The site in question on 6-carboxy-5,6,7,8-tetrahydropterin synthase, a bacterial enzyme, posed a mixed chemical problem. Its helices and loops place isoleucines, prolines and aromatic rings beside charged side chains and backbone polar groups, and a binder has to cover the greasy parts without stranding the polar ones away from water. The binder here was a 120-residue nanobody. All the structures and binding effects below are computed, and only experiments could confirm them.

Target sequence: MKVRLTKRFRFEASHCLDHLPQEHPCFNSHGHSYKVDIEVYGEVDPVSGFMIDYGDLKKIVKPSIDLLDHQHLNNIEDLKYTTTEYLAKWLWDRVYPQLPELTKIIIYETGSTSCEYCGE

Starting nanobody: DVQLVESGGGLVQAGGSLGLSCAASGTTIFGIDMGWYRQAPGKQREMVATSIGLYRREYADSAKGRFTISRDNAKNTVYLQMNSLKPEDTAVYYCNYYRRLSITGGKHYWGQGTQVTVSS

Predicted structure:
């Protein structure tokens, strides 16, 4: 039996897009309450009854979330842009080496918008 | 920087057992693909056993039922228990750390190797 599981993480951060024209709405610093969905896919162990221990999943992902939490994202090393597209890739590159079952990262910057990244 | 140190190699009689260890430093092995490879004189290096991500283990056909890969994440160490050894198991055994960078690619890190000799 194979399943897809999703665990949600959250962090608070500020950012700006000061590489854009000054009149752009995102040019100036502003903050978001980010939600991050980590999707994995794999086989359910018939002895334990689960595909992955959520404690193990948290141990892999939480350190990277903690690097972002309560930070100004423009100061984060190796984060080229602070858009959700680049943030998703930054998280993917840090998590995937420890979690080959990872299939998707979804970042919500607001309640109405999200970015979905699948490692391509 | 990733450093891998193998130990436990030596001379053993056919039918005997031997345990190898690989201590990693400069990184965590938690969730990382770890493996044991071997190279006999005049032959190419071949996979013996791999521990993939958190729970998955794979073995070469020549090792199935005789060899067991395991890890102790607290000690940052990977093991290879070798039972029912045969003269054809004689080789230099290498520990491998494989850091996934993309779906199709990653970087291999190798130890210096430990010699296993099985006498008839």
């Amino acid at each position: 039996m194979k399943v897809r599981l999703t665990k949600r993480f959250r962090f608070e951060a500020s950012h700006c897009l000061d590489h854009l024209p000054q009149e752009h709405p995102c040019f100036n610093s502003h903050g978001h309450s980010y939600k991050v969905d980590i999707e994995v896919y794999g086989e359910v162990d018939p002895v334990s009854g689960f595909m992955i221990d959520y404690g193990d999943l948290k141990k892999i992902v939480k350190p990277s979330i903690d690097l972002l939490d309560h930070q100004h994202l423009n100061n984060i090393e190796d984060l080229k842009y602070t858009t959700t597209e680049y943030l998703a890739k930054w998280l993917w590159d840090r998590v995937y080496p420890q979690l080959p079952e990872l299939t998707k990262i979804i970042i919500y910057e607001t309640g109405s918008t999200s970015c979905e990244y699948c490692g391509e | 920087d990733v450093q891998l140190v193998e130990s436990g190699g030596g001379l053993v009689q056919a039918g005997g057992s031997l345990g190898l260890s690989c201590a990693a430093s400069g990184t965590t092995i938690f969730g990382i693909d770890m493996g044991w490879y071997r190279q006999a004189p005049g032959k190419q290096r071949e996979m013996v056993a791999t521990s993939i991500g958190l729970y998955r283990r794979e073995y070469a056909d020549s090792a199935k039922g005789r060899f067991t890969i395991s890890r102790d994440n607290a000690k940052n160490t990977v093991y290879l228990q070798m039972n029912s050894l045969k003269p054809e198991d004689t080789a230099v055994y290498y520990c491998n750390y494989y850091r996934r960078l993309s779906i199709t690619g990653g970087k291999h890190y190798w130890g210096q190797g430990t010699q296993v000799t099985v006498s008839s």

Numbering runs sequentially along each chain and follows no antibody scheme. In the starting model, F30 of the binder's CDR1 lay against target D56, K59 and I60 and hydrogen bonded through its backbone to target Q98, while binder I32 covered target P97 and Q98. In CDR2, L54 met target I52 and I60, and Y55 rested on target I52 with hydrogen bonds to D56 and the backbone of D53. In CDR3, R99 and R100 touched target P97 and P100, respectively.

Mutations always refer to the binder. Each mutant was built from and compared with the reference, meaning the best design up to that point.

## Mutant 1: G31A/I32Y

With G31A/I32Y in place, the nanobody was predicted to bind more tightly than the starting design. G31 in CDR1 had only grazed target P97 and Q98, whereas alanine settled against target I60 and Q98. Y32 kept the isoleucine's partners, target P97 and Q98. Nearby, contact with target D56 passed from binder F30 to L54.

The added methyl plausibly filled a small gap, and aromatic rings generally sit well on proline, but neither mutation was tested alone. This mutant became the reference.

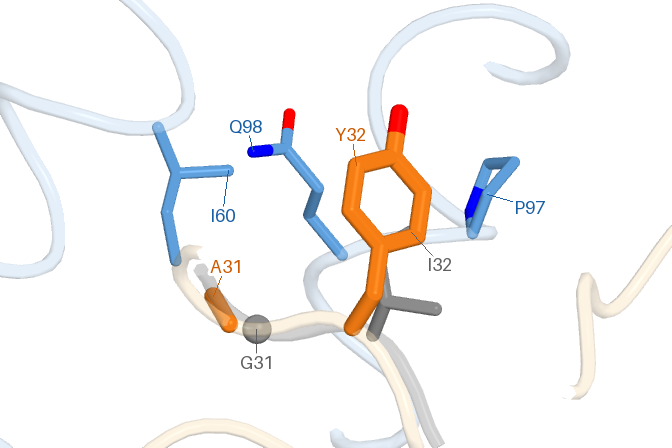
G31A and I32Y beside target I60, P97 and Q98, with old side chains in gray, new ones in orange and target residues in blue. These views use one predicted model apiece and draw its polar contacts as dashes; the text counts only contacts that most of the models share.

## Mutant 2: A31G/R100L/S102R/I103W

A31G/R100L/S102R/I103W was flagged by the prediction as probably far looser than the reference. No reliable bound arrangement emerged, so only the old contacts could be read. Binder A31 had met target I60 and Q98, and R100 had lain along target Y96, P97 and P100, hydrogen bonding to the P97 backbone. Binder S102 had brushed target Y96, and I103 had touched target G119.

Leucine cannot donate arginine's side-chain hydrogen bonds, which may have been one of several costs. The reference was unchanged.

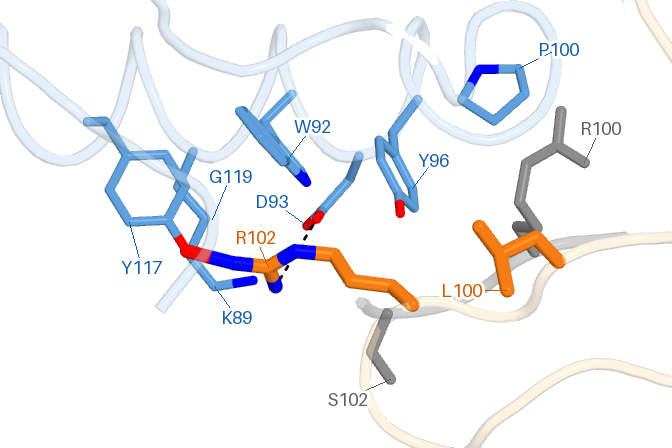
R100L and S102R with target residues including W92, D93, Y96 and P100.

## Mutant 3: R99Y/L101I/I103R/H108D

Set against the reference, R99Y/L101I/I103R/H108D was a stronger predicted binder. All four mutations were in CDR3. Y99 rested on target P97 as the arginine had, and I101 made slight contact with target Y96 where leucine had no steady partner. At binder position 103, isoleucine's contact with target G119 gave way to an arginine that lay against target W92 and hydrogen bonded to the C118 backbone. Neither histidine nor aspartate at 108 engaged the target consistently.

The new hydrogen bond and the ring against proline were both reasonable sources of the gain, though this comparison could not separate them. All four mutations were carried forward.

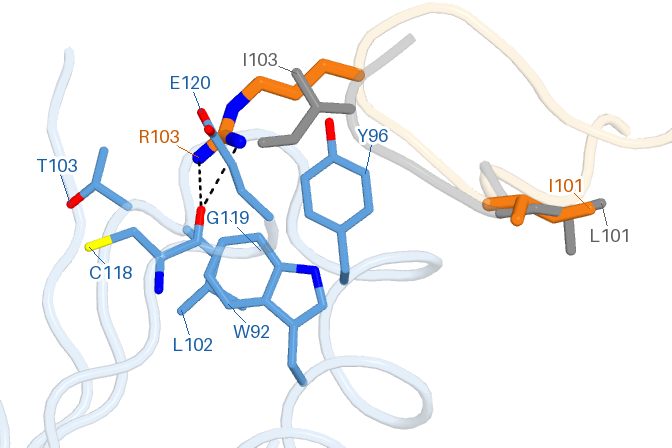
I103R and L101I with target residues including W92, Y96, C118 and G119.

## Mutant 4: G53S

Binding was computed for G53S, and the mutation helped. The CDR2 glycine had made no lasting contact, while serine hydrogen bonded to the backbone of target Q98 and sat against target P100.

As the only mutation, it earned the credit. A short hydroxyl side chain probably suited the spot because it could satisfy a backbone polar group while taking little room. S53 joined the reference.

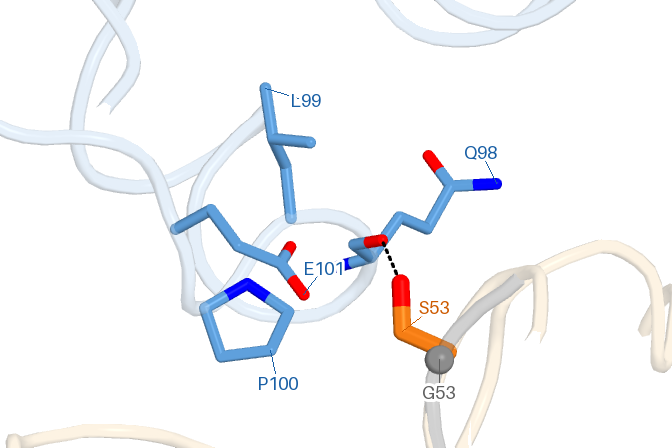
G53S beside target Q98, L99, P100 and E101.

## Mutant 5: A31G/S53G/Y99R/I101L

After A31G/S53G/Y99R/I101L, the binder showed a large loss in predicted affinity. Each mutation restored a starting residue. G31 lost target I60 and only skimmed P97 and Q98, G53 gave up the serine's hydrogen bond, and binder R99 and L101 had no steady hold on the target.

Binder F30 picked up target D56 and I60, and R103 regained target W92, a contact the reference no longer held steadily. These evidently did not compensate, and the reference stayed.

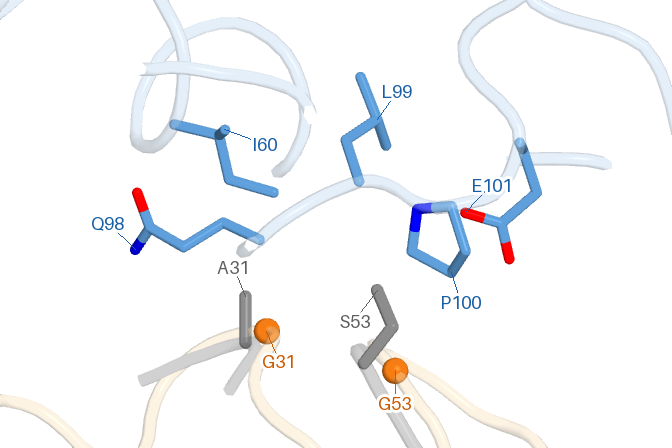
A31G and S53G with target I60 and the stretch from Q98 to E101.

## Mutant 6: S102L

For S102L, predicted binding was lower. Serine at this CDR3 position had only brushed target Y96, and leucine did the same, so the contacts did not explain the drop. One possibility is that leucine added greasy surface with nowhere to bury it, or altered the loop's preferred shape. Serine was kept.

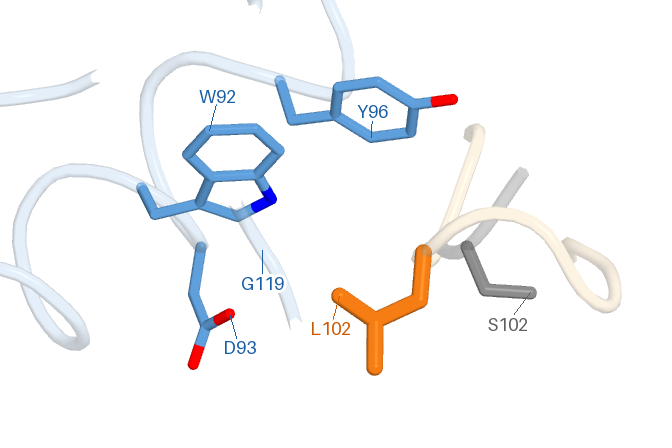
S102L near target W92, D93, Y96 and G119.

## Mutant 7: Y99S

Once Y99S was introduced, the nanobody was expected to bind more loosely. The tyrosine had rested on target P97, which serine could hardly reach. Added contacts of binder F30 with target I60 and binder R103 with target W92 did not make up the difference.

This single mutation supported a role for the tyrosine, most likely as a broad surface against the proline ring. Y99 remained in the reference.

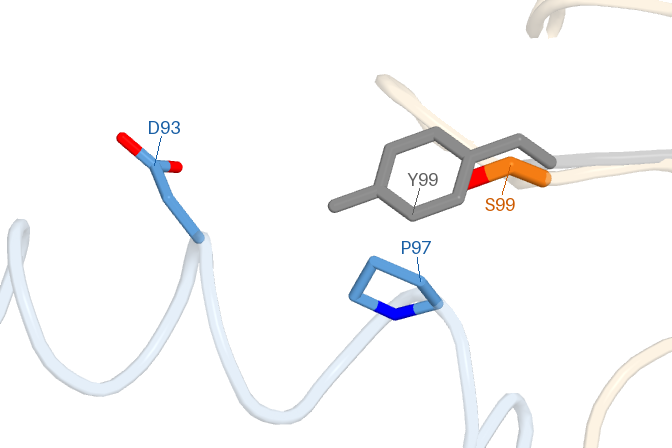
Y99S beside target D93 and P97.

## Mutant 8: A31G/S53G/I101L/S102T

The prediction marked A31G/S53G/I101L/S102T as probably much looser than the reference. G31 lost the alanine's fit against target I60 and Q98, and G53 had no hydrogen bond and only a faint touch on target P100. Binder L101 lost the light contact with target Y96, while T102 brushed that residue as serine had. Binder F30 again gained target D56 and I60, and R103 gained target W92.

Y99 was present this time, so keeping it was not enough to protect binding. The two glycines were the likeliest culprits, and the mutant was dropped.

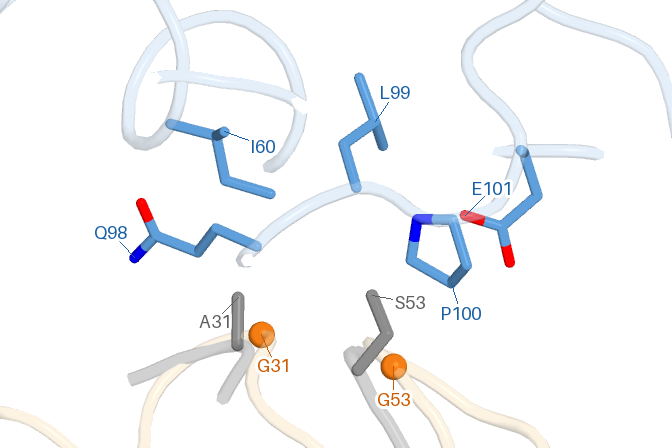
A31G and S53G shown against target I60, Q98, L99, P100 and E101.

## Mutant 9: A31N/Y55R/I101Y/R103L

Compared with the reference, A31N/Y55R/I101Y/R103L was modelled as a far weaker binder. It could not be placed on the target with confidence. In the reference, Y55 had covered target I52 and D56 and hydrogen bonded to D56 and the D53 backbone, while R103 had bonded to the backbone of target C118. Binder A31 had fitted against target I60 and Q98, and I101 had grazed target Y96.

Arginine near an aspartate looks attractive, but it lacks the tyrosine's ring, and leucine at 103 has no polar side-chain group. Either could have mattered, as could the extra bulk at 31 and 101. None was kept.

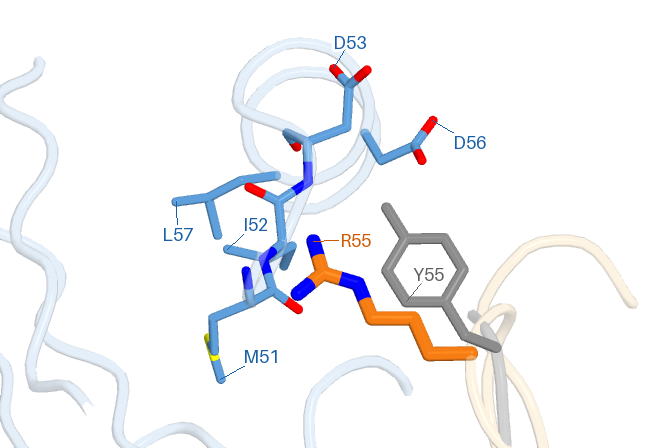
Y55R, laid onto the reference's pose, with target M51, I52, D53, D56 and L57.

## Mutant 10: S53W/Y99F/R100F/S102F

When S53W/Y99F/R100F/S102F was evaluated, it hurt predicted binding badly. The model gave no dependable complex. Tryptophan replaced the small serine that had bonded to the target Q98 backbone, and phenylalanines replaced binder Y99 on target P97, R100 on target Y96 and P100, and S102 at the edge of target Y96.

Crowding at binder position 53 was a plausible cause, though not an isolated one. Extra aromatic surface was no benefit in this combination, and the reference stood.

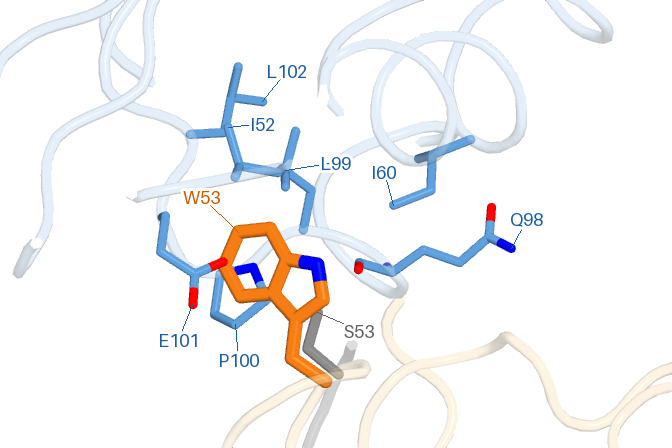
S53W, laid onto the reference's pose, with target residues including I52, I60, Q98 and P100.

## Mutant 11: S53K/Y99W

S53K/Y99W brought a large loss in computed affinity relative to the reference. With no trustworthy placement, there were no new contacts to inspect. Lysine can donate hydrogen bonds, but it was probably too long to reproduce the serine's close approach to the target Q98 backbone. Tryptophan might also have fitted target P97 less well than tyrosine. Both mutations were discarded.

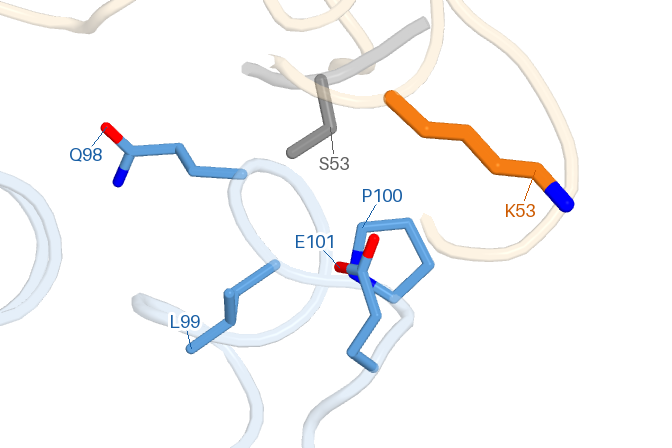
S53K beside target Q98, L99, P100 and E101.

## Mutant 12: A31G/Y32H/S53G/Y99R

For A31G/Y32H/S53G/Y99R, modelled binding was far lower. H32 still lay on target P97 and Q98, and R99 still reached target P97, although keeping a neighbour need not mean fitting it equally well. The clearer losses were G31's separation from target I60 and G53's missing contacts with target Q98 and P100.

Binder F30 once more gained target D56 and I60 without rescuing the design. The reference was retained.

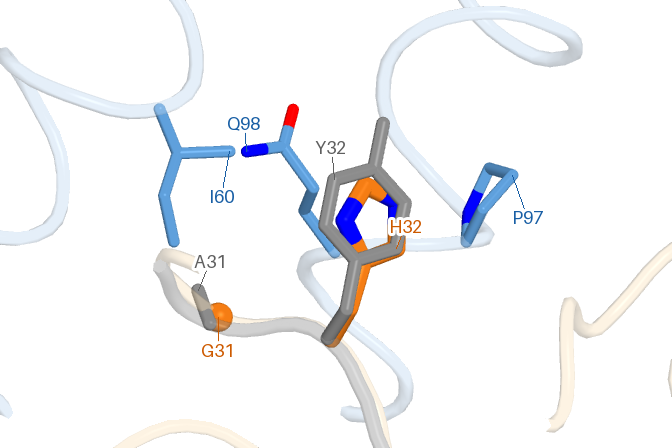
Y32H and A31G beside target I60, P97 and Q98.

## Mutant 13: F30V/L54Y/Y99F/R100W

Carrying F30V/L54Y/Y99F/R100W, the nanobody was predicted to bind far more loosely. Its position on the target was left uncertain. Binder L54 had nestled among target I52, D56 and I60, where a longer, rigid tyrosine may not have fitted. Valine removed the ring that F30 had laid against target K59, and the CDR3 mutations altered the residues covering target Y96, P97 and P100.

With all three loops changed, the blame could not be assigned. Nothing was carried forward.

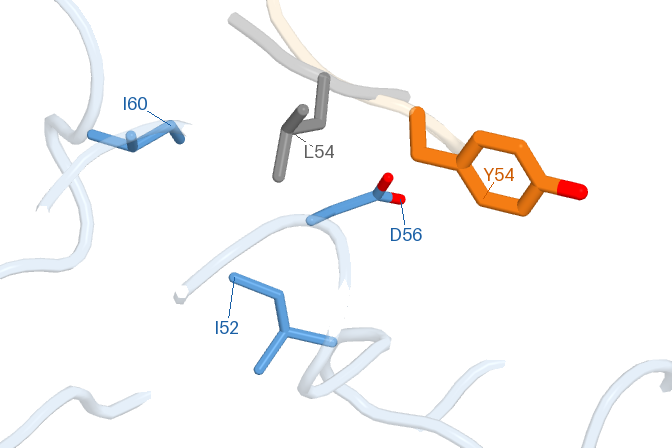
L54Y, laid onto the reference's pose, with target I52, D56 and I60.

## Mutant 14: F30D

F30D came out of the calculation as probably far looser than the reference. No convincing bound structure was found. The CDR1 phenylalanine had leaned on target K59, with its backbone hydrogen bonded to target Q98.

A salt bridge to the lysine might have seemed possible, but much of a lysine side chain is hydrocarbon, and acidic D56 and greasy I60 lie close by on the target. Aspartate probably sacrificed nonpolar contact while bringing charge into an unfavorable setting. F30 stayed.

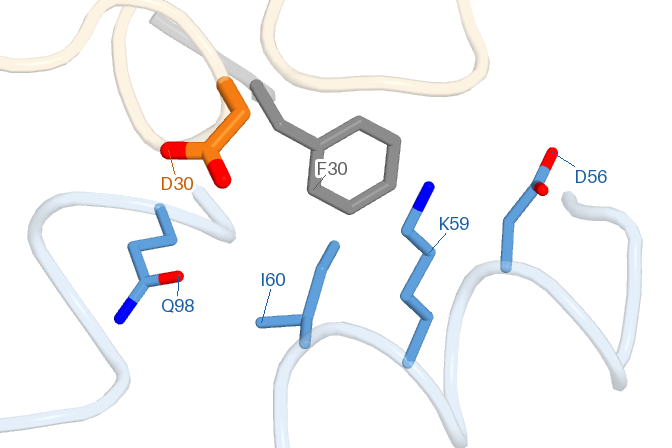
F30D with target D56, K59, I60 and Q98.

## Mutant 15: A31G/Y32I/S53G/Y98R

Next to the reference, A31G/Y32I/S53G/Y98R was a much weaker predicted binder. G31 only skimmed the target from P97 to P100, I32 kept target P97 and Q98, and G53 lost the hydrogen bond and scarcely reached target P100. Binder F30 regained target D56 and I60.

Binder position 98 had no steady target contact as tyrosine or arginine, so any effect there was presumably indirect. The other three mutations undid the first and fourth mutants, which could account for much of the loss. The reference held.

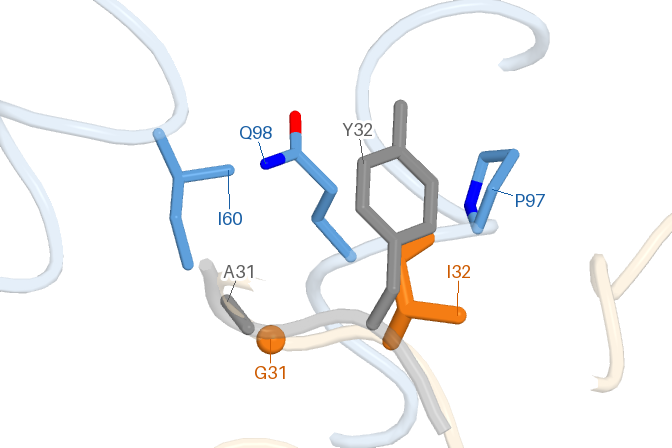
A31G and Y32I beside target I60, P97 and Q98.

## Mutant 16: S53L

Binding was modelled for S53L, which hurt it severely. The mutant had no reliable docked arrangement. Leucine could not supply the hydroxyl that had bonded to the target Q98 backbone, and it needed more room beside target P100.

Glycine also lacked that hydroxyl yet still allowed a defined complex, so bulk was probably the added problem. That reading also fitted the mutants with tryptophan or lysine here. Serine was retained.

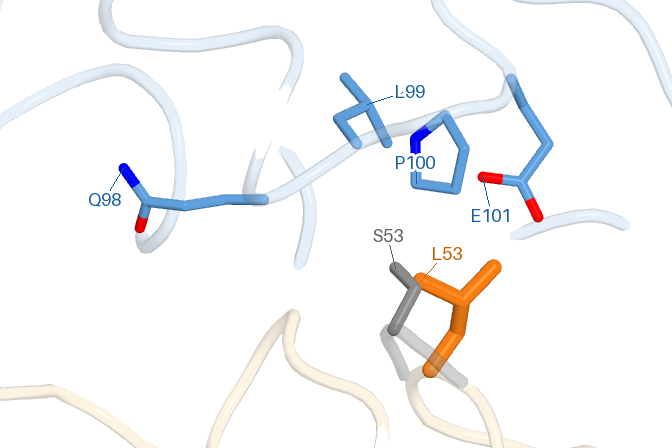
S53L beside target Q98, L99, P100 and E101.

## What this target wants from a binder

The best design overall was mutant 4, which carried G31A/I32Y/G53S/R99Y/L101I/I103R/H108D relative to the start. It was predicted to bind far better than the starting nanobody, with moderate confidence in the modelled interface.

Final sequence: DVQLVESGGGLVQAGGSLGLSCAASGTTIFAYDMGWYRQAPGKQREMVATSISLYRREYADSAKGRFTISRDNAKNTVYLQMNSLKPEDTAVYYCNYYYRISRTGGKDYWGQGTQVTVSS

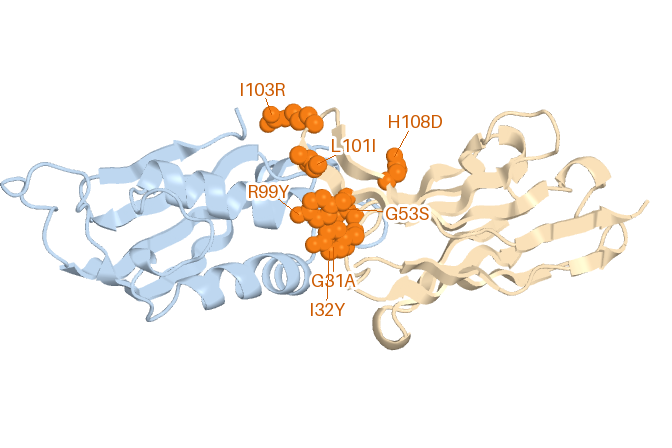
The whole final complex, with the target in pale blue, the binder in pale orange and side chains that differ from the start as orange spheres.

The predictions favored a close fit around target Y96 to P100. The clearest evidence, from single mutations, was for a small hydrogen-bonding serine at binder position 53, a tyrosine at 99 against target P97, and phenylalanine over aspartate at 30 beside target K59. Binder A31 and Y32 were favored as a pair, placing a methyl by target I60 and a ring on target P97 and Q98.

The best model also kept nonpolar L54 and hydrogen-bonding Y55 on the target patch around I52 and D56, with binder R100 along target Y96 and P100 and binder R103 reaching the target C118 backbone. Those four positions changed only in combinations, so their individual needs were less certain.

The predictions argued against bulk at binder position 53, negative charge at 30, shrinking 99 to serine, leucine at the lightly engaged 102, and returning 31 and 53 together to glycine. Overall they favored small side chains where the approach was tight, rings over exposed proline, and polar groups able to reach the target's backbone.